Minibinder design against the abasic site processing protein of Intestinibaculum porci

Target sequence: MCGSYLLDRAILASLQKYAKEELTGETRDIKPSDWAPVILYHDTFCVQKMQWGFLGKSGLLINARAETALEKVTFKESLQKRRCLIPTRQFYEWDHDHQKISFRYQNGYLMYLAGFYDRQGHYIIITTKANQSVAPYHDRMPLILEPKELKMWFDDRYVEDLLKKKPPLVKAHKAYEQLCLFGEEDK

Starting binder: MFDYEDFTIEEILMILQVNDLLGAPPDDELFKFLTKLKEKYKDNKTFKKAYKKYKKRYKKYKKQ

Co-folded model of the target and the binder:
Amino acid sequence: MCGSYLLDRAILASLQKYAKEELTGETRDIKPSDWAPVILYHDTFCVQKMQWGFLGKSGLLINARAETALEKVTFKESLQKRRCLIPTRQFYEWDHDHQKISFRYQNGYLMYLAGFYDRQGHYIIITTKANQSVAPYHDRMPLILEPKELKMWFDDRYVEDLLKKKPPLVKAHKAYEQLCLFGEEDK
Amino acid sequence: MFDYEDFTIEEILMILQVNDLLGAPPDDELFKFLTKLKEKYKDNKTFKKAYKKYKKRYKKYKKQ
Repeated sequence: MCGSYLLDRAILASLQKYAKEELTGETRDIKPSDWAPVILYHDTFCVQKMQWGFLGKSGLLINARAETALEKVTFKESLQKRRCLIPTRQFYEWDHDHQKISFRYQNGYLMYLAGFYDRQGHYIIITTKANQSVAPYHDRMPLILEPKELKMWFDDRYVEDLLKKKPPLVKAHKAYEQLCLFGEEDK
Repeated sequence: MFDYEDFTIEEILMILQVNDLLGAPPDDELFKFLTKLKEKYKDNKTFKKAYKKYKKRYKKYKKQ
């Protein structure tokens, strides 16, 4: 389950011209129920702040599985009619030792997570089976779209194929491991 | 709204990446700022490529 991702100020700055509302703010981790900018397409790209999670009877729903989202009554209409992209530099998972692992492209490029939203301005991040770069840490990962797929995500003809795609490889980093790497080698 | 002087070069490159991918119209303030950075980052291949691409879009947009 993807439960957190990074929104940095460069993302906010780059998206401002696509938004009618102010997007100013500092770099921060986005958590369930937080407001964050998402990218929409209505004849052109635009940006809107939305709240992460659908409010369900049993709590907040923050992810939907790519394998079944089109079959679930809770998600189907939103996924069919209201798709979005969630821009981030990195997402986080916690491994079974409760260590926070960040995942980003090796080159530091921005990644775009596939999502969808409801009429009230709540969004869901779509997850898929972890690929080999994530599987050692967690069995799910966000459905990451590549640059050529961004506009295809807003075209109904490609949605089912994109829901089945294998995401690109990412690089895992422990949040504090960089501070400790040279200490271990000094032994 | 945003002061480009406060951003790192990596952040500036990310802003350029998003603008290119989403087809944003060129921005006078950003172009002036990038031009000021041209000499500072003349040996940075990523910056040179992004600047050249942005400058081409800027000039084309201004001719309209």

Every structure and binding outcome described here came from prediction, and nothing was measured.

1. The first round put tyrosine in place of Phe2 and asparagine in place of Leu21 in the binder. Computed binding went down, and the starting design remained the reference. Phe2, in the opening loop, had touched target Leu12 and Ala13, while Leu21, in the first helix, had rested against target Tyr112 and Pro147. The variant could not be placed reliably, so its contacts were unknown. A polar amide may have suited that nonpolar patch poorly, but neither mutation was isolated.

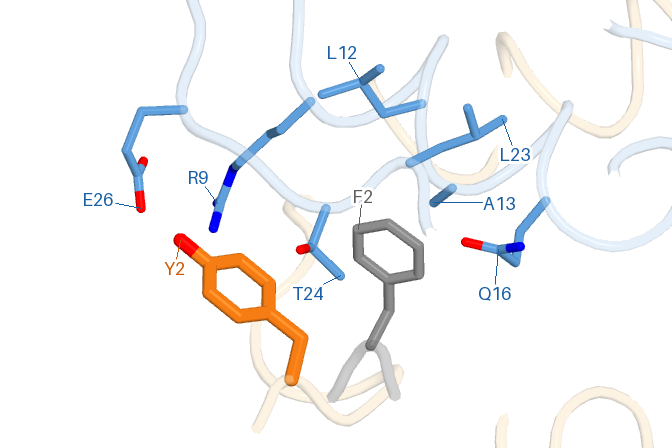
Tyrosine in place of Phe2, overlaid on the earlier pose near target Leu12 and Ala13, with the old side chain gray, the new one orange and target residues blue. Throughout, dashed lines are the polar contacts of just the one model drawn; some don't hold up in repeat predictions, and the text doesn't count them.

2. Phenylalanine in place of Met14 was predicted to be very harmful. From the first helix, methionine had reached target Asp8, Ala10, Arg89 and Leu110, whereas the variant had no dependable pose. The rigid ring was probably too bulky for a site that accepted a flexible chain.

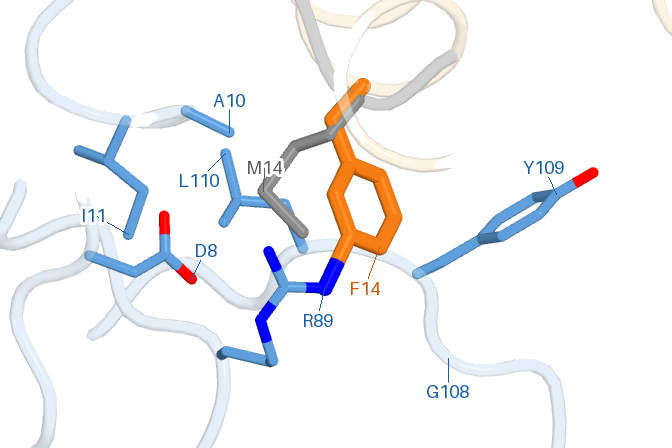
Phenylalanine in place of Met14, among target Asp8, Ala10, Arg89 and Leu110.

3. Lysine in place of Glu5 and arginine in place of Gln17 were together computed to be favorable, and both entered the reference. Binder loop position 5 made no lasting contact before or after. Helix position 17 still lay against target Tyr109, while binder Leu21 gained target Leu150 and binder Ile15 lost target Ala10. Arginine's flat, charged end often pairs well with aromatic rings, though the binder's more positive overall charge could also have contributed.

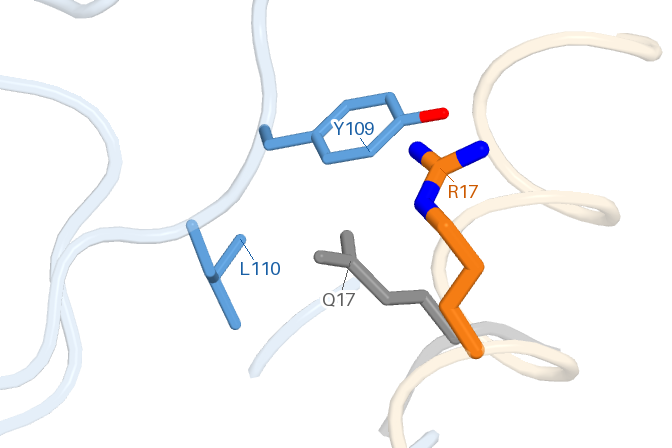
Arginine in place of Gln17, beside target Tyr109 and Leu110.

4. With tyrosine in place of Asp6 and glutamine in place of Glu11, computed binding went down sharply. The loop backbone at Asp6 had hydrogen-bonded to target Arg9, and Glu11, in the first helix, had formed a salt bridge with that arginine and touched target Ala10. No trustworthy pose emerged. Removing two negative charges near Arg9 was a plausible cause, with the share of each unknown.

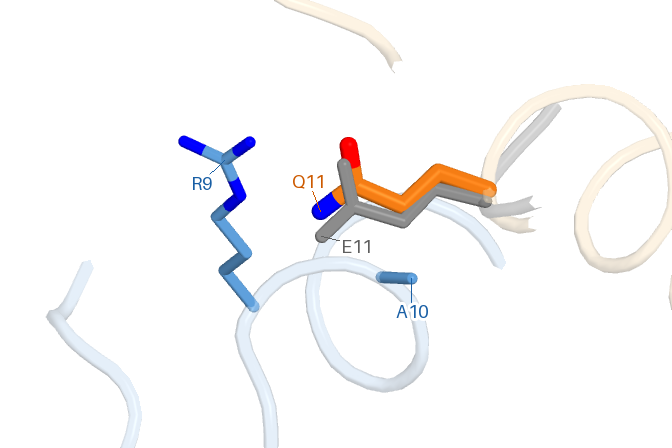
Glutamine in place of Glu11, overlaid on the earlier pose by target Arg9 and Ala10.

5. Leucine in place of both Phe7 and Glu11 was computed to be strongly unfavorable. The loop residue Phe7 had lain against target Arg9 and Ala13, close to the Glu11 salt bridge. The variant's placement was uncertain, but leucine offered neither an aromatic face nor a negative charge, so Arg9 may have lost both partners.

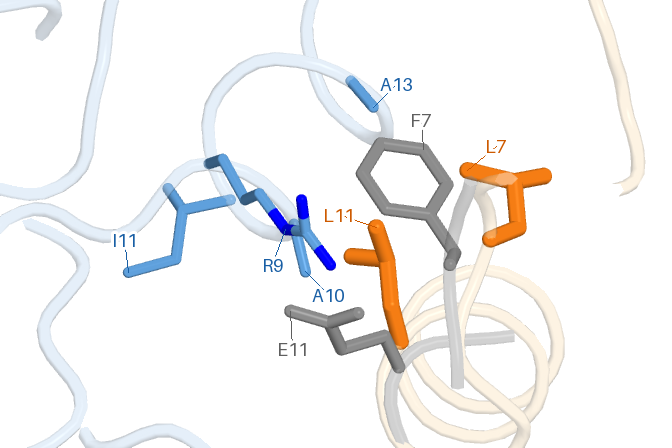
Leucine in place of Phe7 and Glu11, overlaid on the earlier pose near target Arg9, Ala10 and Ala13.

6. Threonine in place of both Met14 and Leu21 was predicted to be helpful, and this variant became the reference. Thr14 kept methionine's contacts with target Ala10 and Leu110 and added a hydrogen bond to target Arg89. Thr21 retained target Pro147 but gave up Tyr112 and Leu150, and binder Phe2 picked up target Gln16. The new hydrogen bond seemed the likeliest benefit, although this round could not separate the mutations.

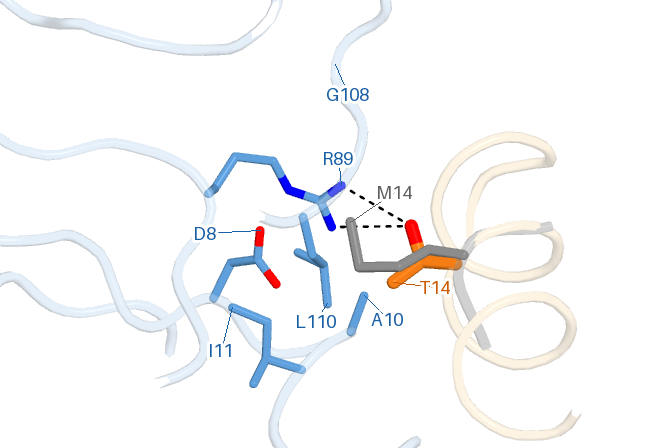
Threonine in place of Met14, with target Ala10, Arg89 and Leu110.

7. Leucine in place of Thr14 made computed binding go down, so threonine stayed. Leucine touched target Ala10, Ile11 and Arg89, but its side chain could not hydrogen-bond to the arginine. Binder Phe2 also lost target Gln16. Together with round 2, this suggested that a small hydroxyl side chain served the site better than hydrophobic bulk.

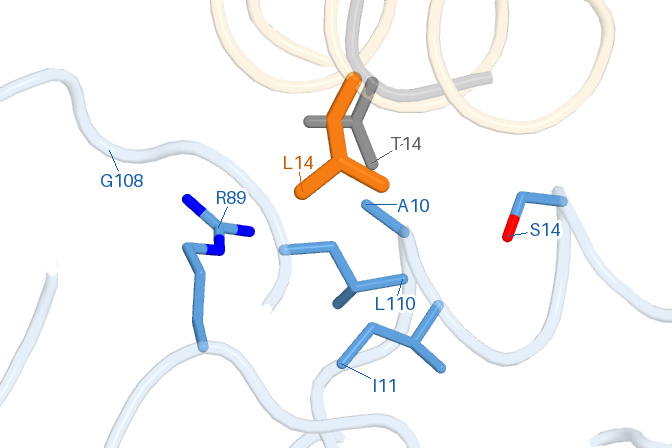
Leucine in place of Thr14, near target Ala10, Ile11 and Arg89.

8. Leucine in place of Ala24, in the loop after the first helix, was computed to be favorable and was carried forward. Alanine had touched target Lys17 and Tyr18, with a backbone hydrogen bond to the latter. Leucine kept only the packing against Tyr18, but its neighbors rearranged around that residue. Binder Asn19 gained a hydrogen bond to it, Pro25 gained packing and a backbone hydrogen bond, and Leu22 lost contact with it. The benefit may have come from this whole stretch fitting the tyrosine better.

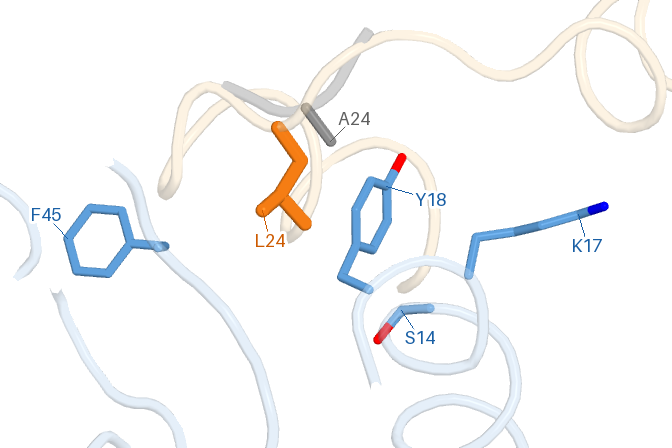
Leucine in place of Ala24, beside target Lys17, Tyr18 and Phe45.

9. This round put leucine in place of Tyr4 and glycine in place of Leu22, a pair predicted to be very harmful. Binder loop position 4 only grazed target Ala13 in either form. Leu22 had pressed against target Phe45 from the first helix, whereas glycine merely brushed target Pro147. The binder shifted: among other changes, its Thr14 lost target Leu110, its Ile15 traded target Ala13 and Ser14 for Ala10, and its Asp20 hydrogen-bonded to target Tyr109. Glycine probably removed a hydrophobic anchor and may have loosened the helix.

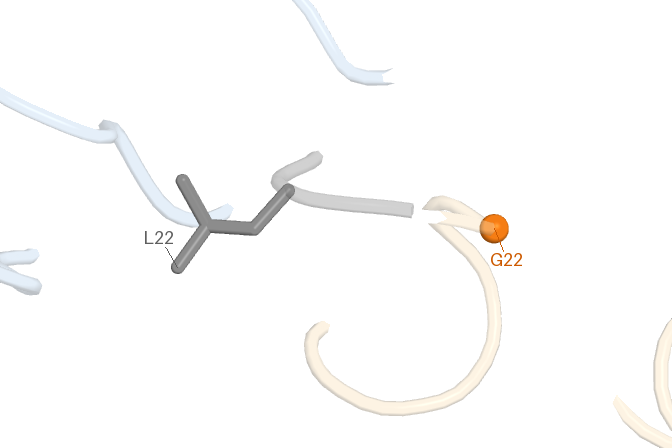
Glycine in place of Leu22, with the old binder overlaid on the new pose and no target residue near enough to draw.

10. Tyrosine in place of Phe2 with glutamate in place of Gly23 was predicted to be harmless but no improvement, and the reference stood. Neither loop position had held a steady contact in the reference. Tyr2 now touched target Leu12, Ala13 and Thr24 and hydrogen-bonded to the backbone of target Gly25, while Glu23 formed a salt bridge with target Lys151. These added contacts did not explain the flat result. The tolerance of Tyr2 here cast some suspicion on Asn21 in round 1.

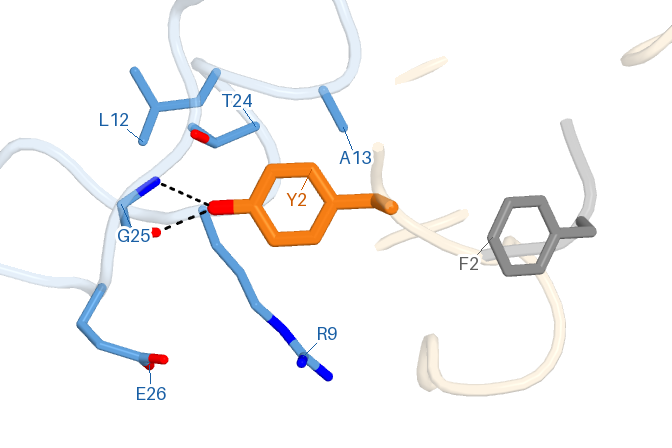
Tyrosine in place of Phe2, with the old binder overlaid on the new pose, near target Leu12, Ala13, Thr24 and Gly25.

11. Aspartate in place of Tyr4, again with glutamate in place of Gly23, left computed binding about level, and neither was kept. Asp4 lost the faint touch on target Ala13, and Glu23 again paired with target Lys151. Binder Ile15 moved from target Ala13 to Ala10, and binder Asn19 lost its bond to target Tyr18. Surface salt bridges compete with water, which may be why this one brought no net gain in either round.

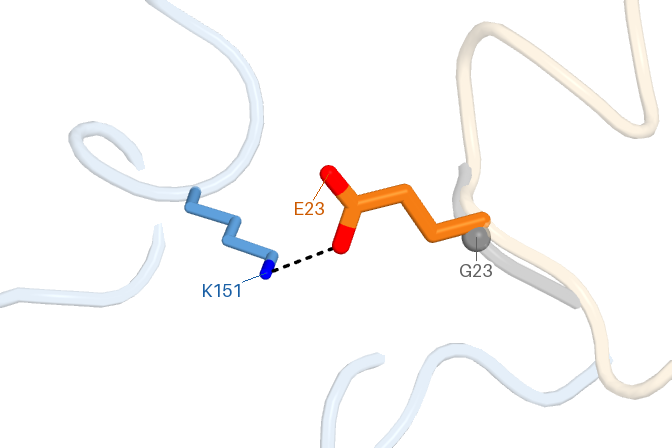
Glutamate in place of Gly23, with target Lys151.

12. With valine in place of Leu22 and asparagine in place of Pro26, computed binding went down a long way. Valine still touched target Phe45, binder loop position 26 had no stable contact in either form, and binder Ile15 lost target Ala13. The contacts hardly accounted for so large a drop. Valine's shorter reach and weaker helix preference, or the loss of proline's stiffness, were possible causes.

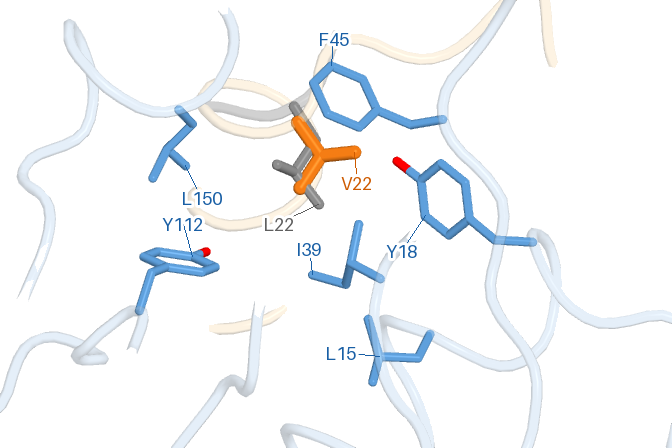
Valine in place of Leu22, near target Tyr18, Ile39, Phe45 and Tyr112.

13. Isoleucine in place of Val18, in the first helix, was computed to be unfavorable. Valine had touched target Ser14, and isoleucine reached target Ile11 and Leu110 as well. However, binder Ile15 exchanged target Ala13 for Ala10, and binder Asn19 lost its hydrogen bond to target Tyr18. The extra carbon may have crowded the site; similar changes in these neighbors had carried no net cost in round 11.

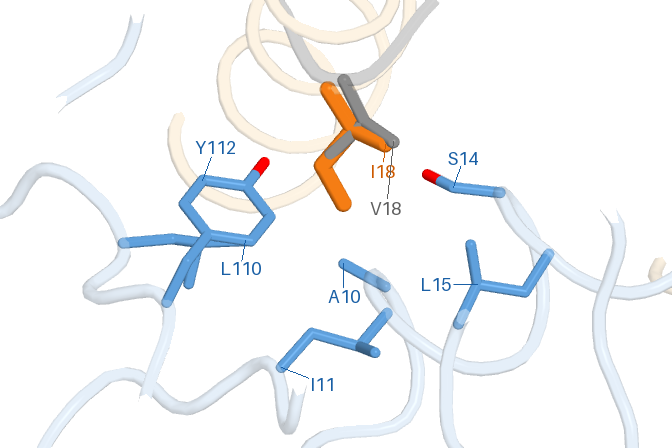
Isoleucine in place of Val18, among target Ile11, Ser14 and Leu110.

14. Methionine in place of Asn19 and glutamate in place of Asp27 were together computed to be neutral and were not adopted. Binder helix position 19 swapped a hydrogen bond to target Tyr18 for packing against target Ser14. In the loop, Glu27 still touched target Lys17 but lacked aspartate's salt bridge. New contacts, from the backbone of binder Phe2 to target Gln16 and from binder Ile15 to target Ala10, may have helped offset the losses.

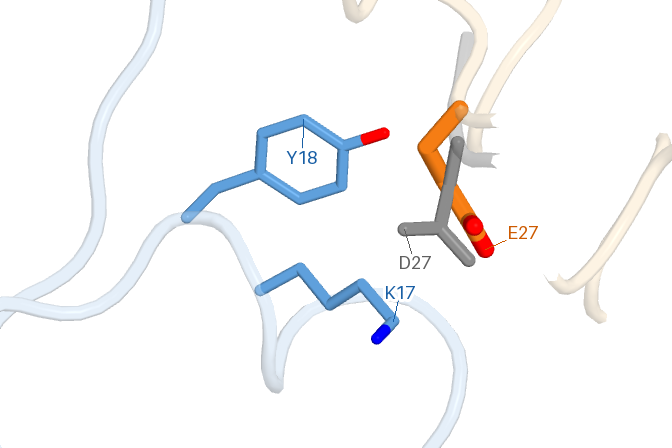
Glutamate in place of Asp27, beside target Lys17 and Tyr18.

15. Leucine in place of Phe7 with serine in place of Glu11 was predicted to be harmful. Leu7 did not maintain the ring's contacts with target Arg9 and Ala13, and Ser11 kept target Ala10 but lost the salt bridge. The backbone bond from binder Asp6 to Arg9 also disappeared. As in rounds 4 and 5, the result pointed to the importance of the residues around that arginine.

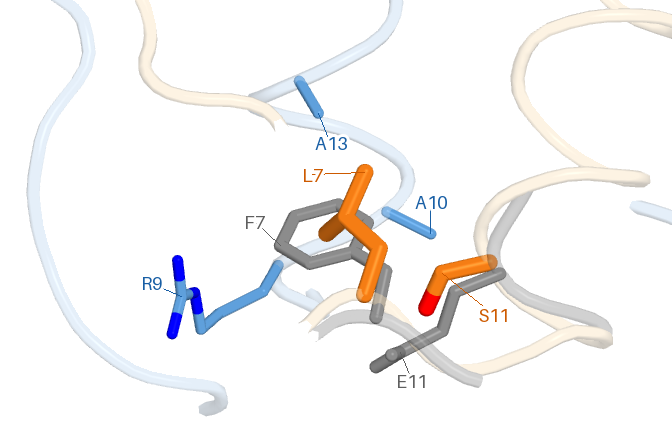
Leucine in place of Phe7 and serine in place of Glu11, with target Arg9, Ala10 and Ala13.

16. Glutamate in place of Asp20 made little difference to computed binding, and the reference was retained. This first-helix position had no persistent target contact with either residue, so lengthening the side chain at the same charge presumably disturbed little.

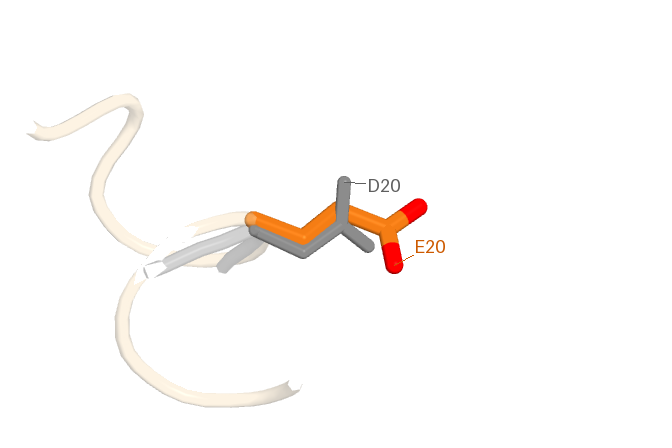
Glutamate in place of Asp20, with no target residue near enough to draw.

The best design was the reference set in round 8, carrying Lys5, Thr14, Arg17, Thr21 and Leu24. Its predicted binding was far better than that of the starting design, and its interface was modelled with confidence.

Final binder: MFDYKDFTIEEILTILRVNDTLGLPPDDELFKFLTKLKEKYKDNKTFKKAYKKYKKRYKKYKKQ

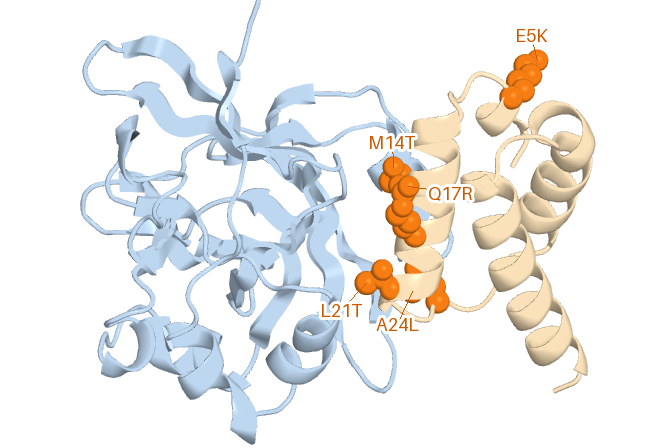
The whole final complex, with the target pale blue, the binder pale orange and side chains changed from the start as orange spheres.

Overall, the predictions favored a helix lying along target Ala10, Ala13 and Ser14, supported by a loop at each end. Around target Arg9 they favored an aromatic ring at binder position 7 and an acid at 11, alongside the backbone bond from Asp6, although these positions were only changed in pairs. Binder position 14 did best with threonine, small and able to hydrogen-bond to target Arg89. Further along the helix, the preferred design had arginine at 17 against target Tyr109, a compact valine at 18, threonine at 21 by target Pro147 and leucine at 22 on target Phe45. Binder Leu24, Pro25 and Asn19 gathered around target Tyr18, while binder Asp27 and Glu29 paired with target Lys17.

The predictions disfavored phenylalanine or leucine at binder position 14, extra bulk at 18, and stripping target Arg9 of its partners. Both variants that shortened binder Leu22 fared much worse, though each carried a second mutation. Extra peripheral contacts from binder positions 2 and 23 brought no computed gain.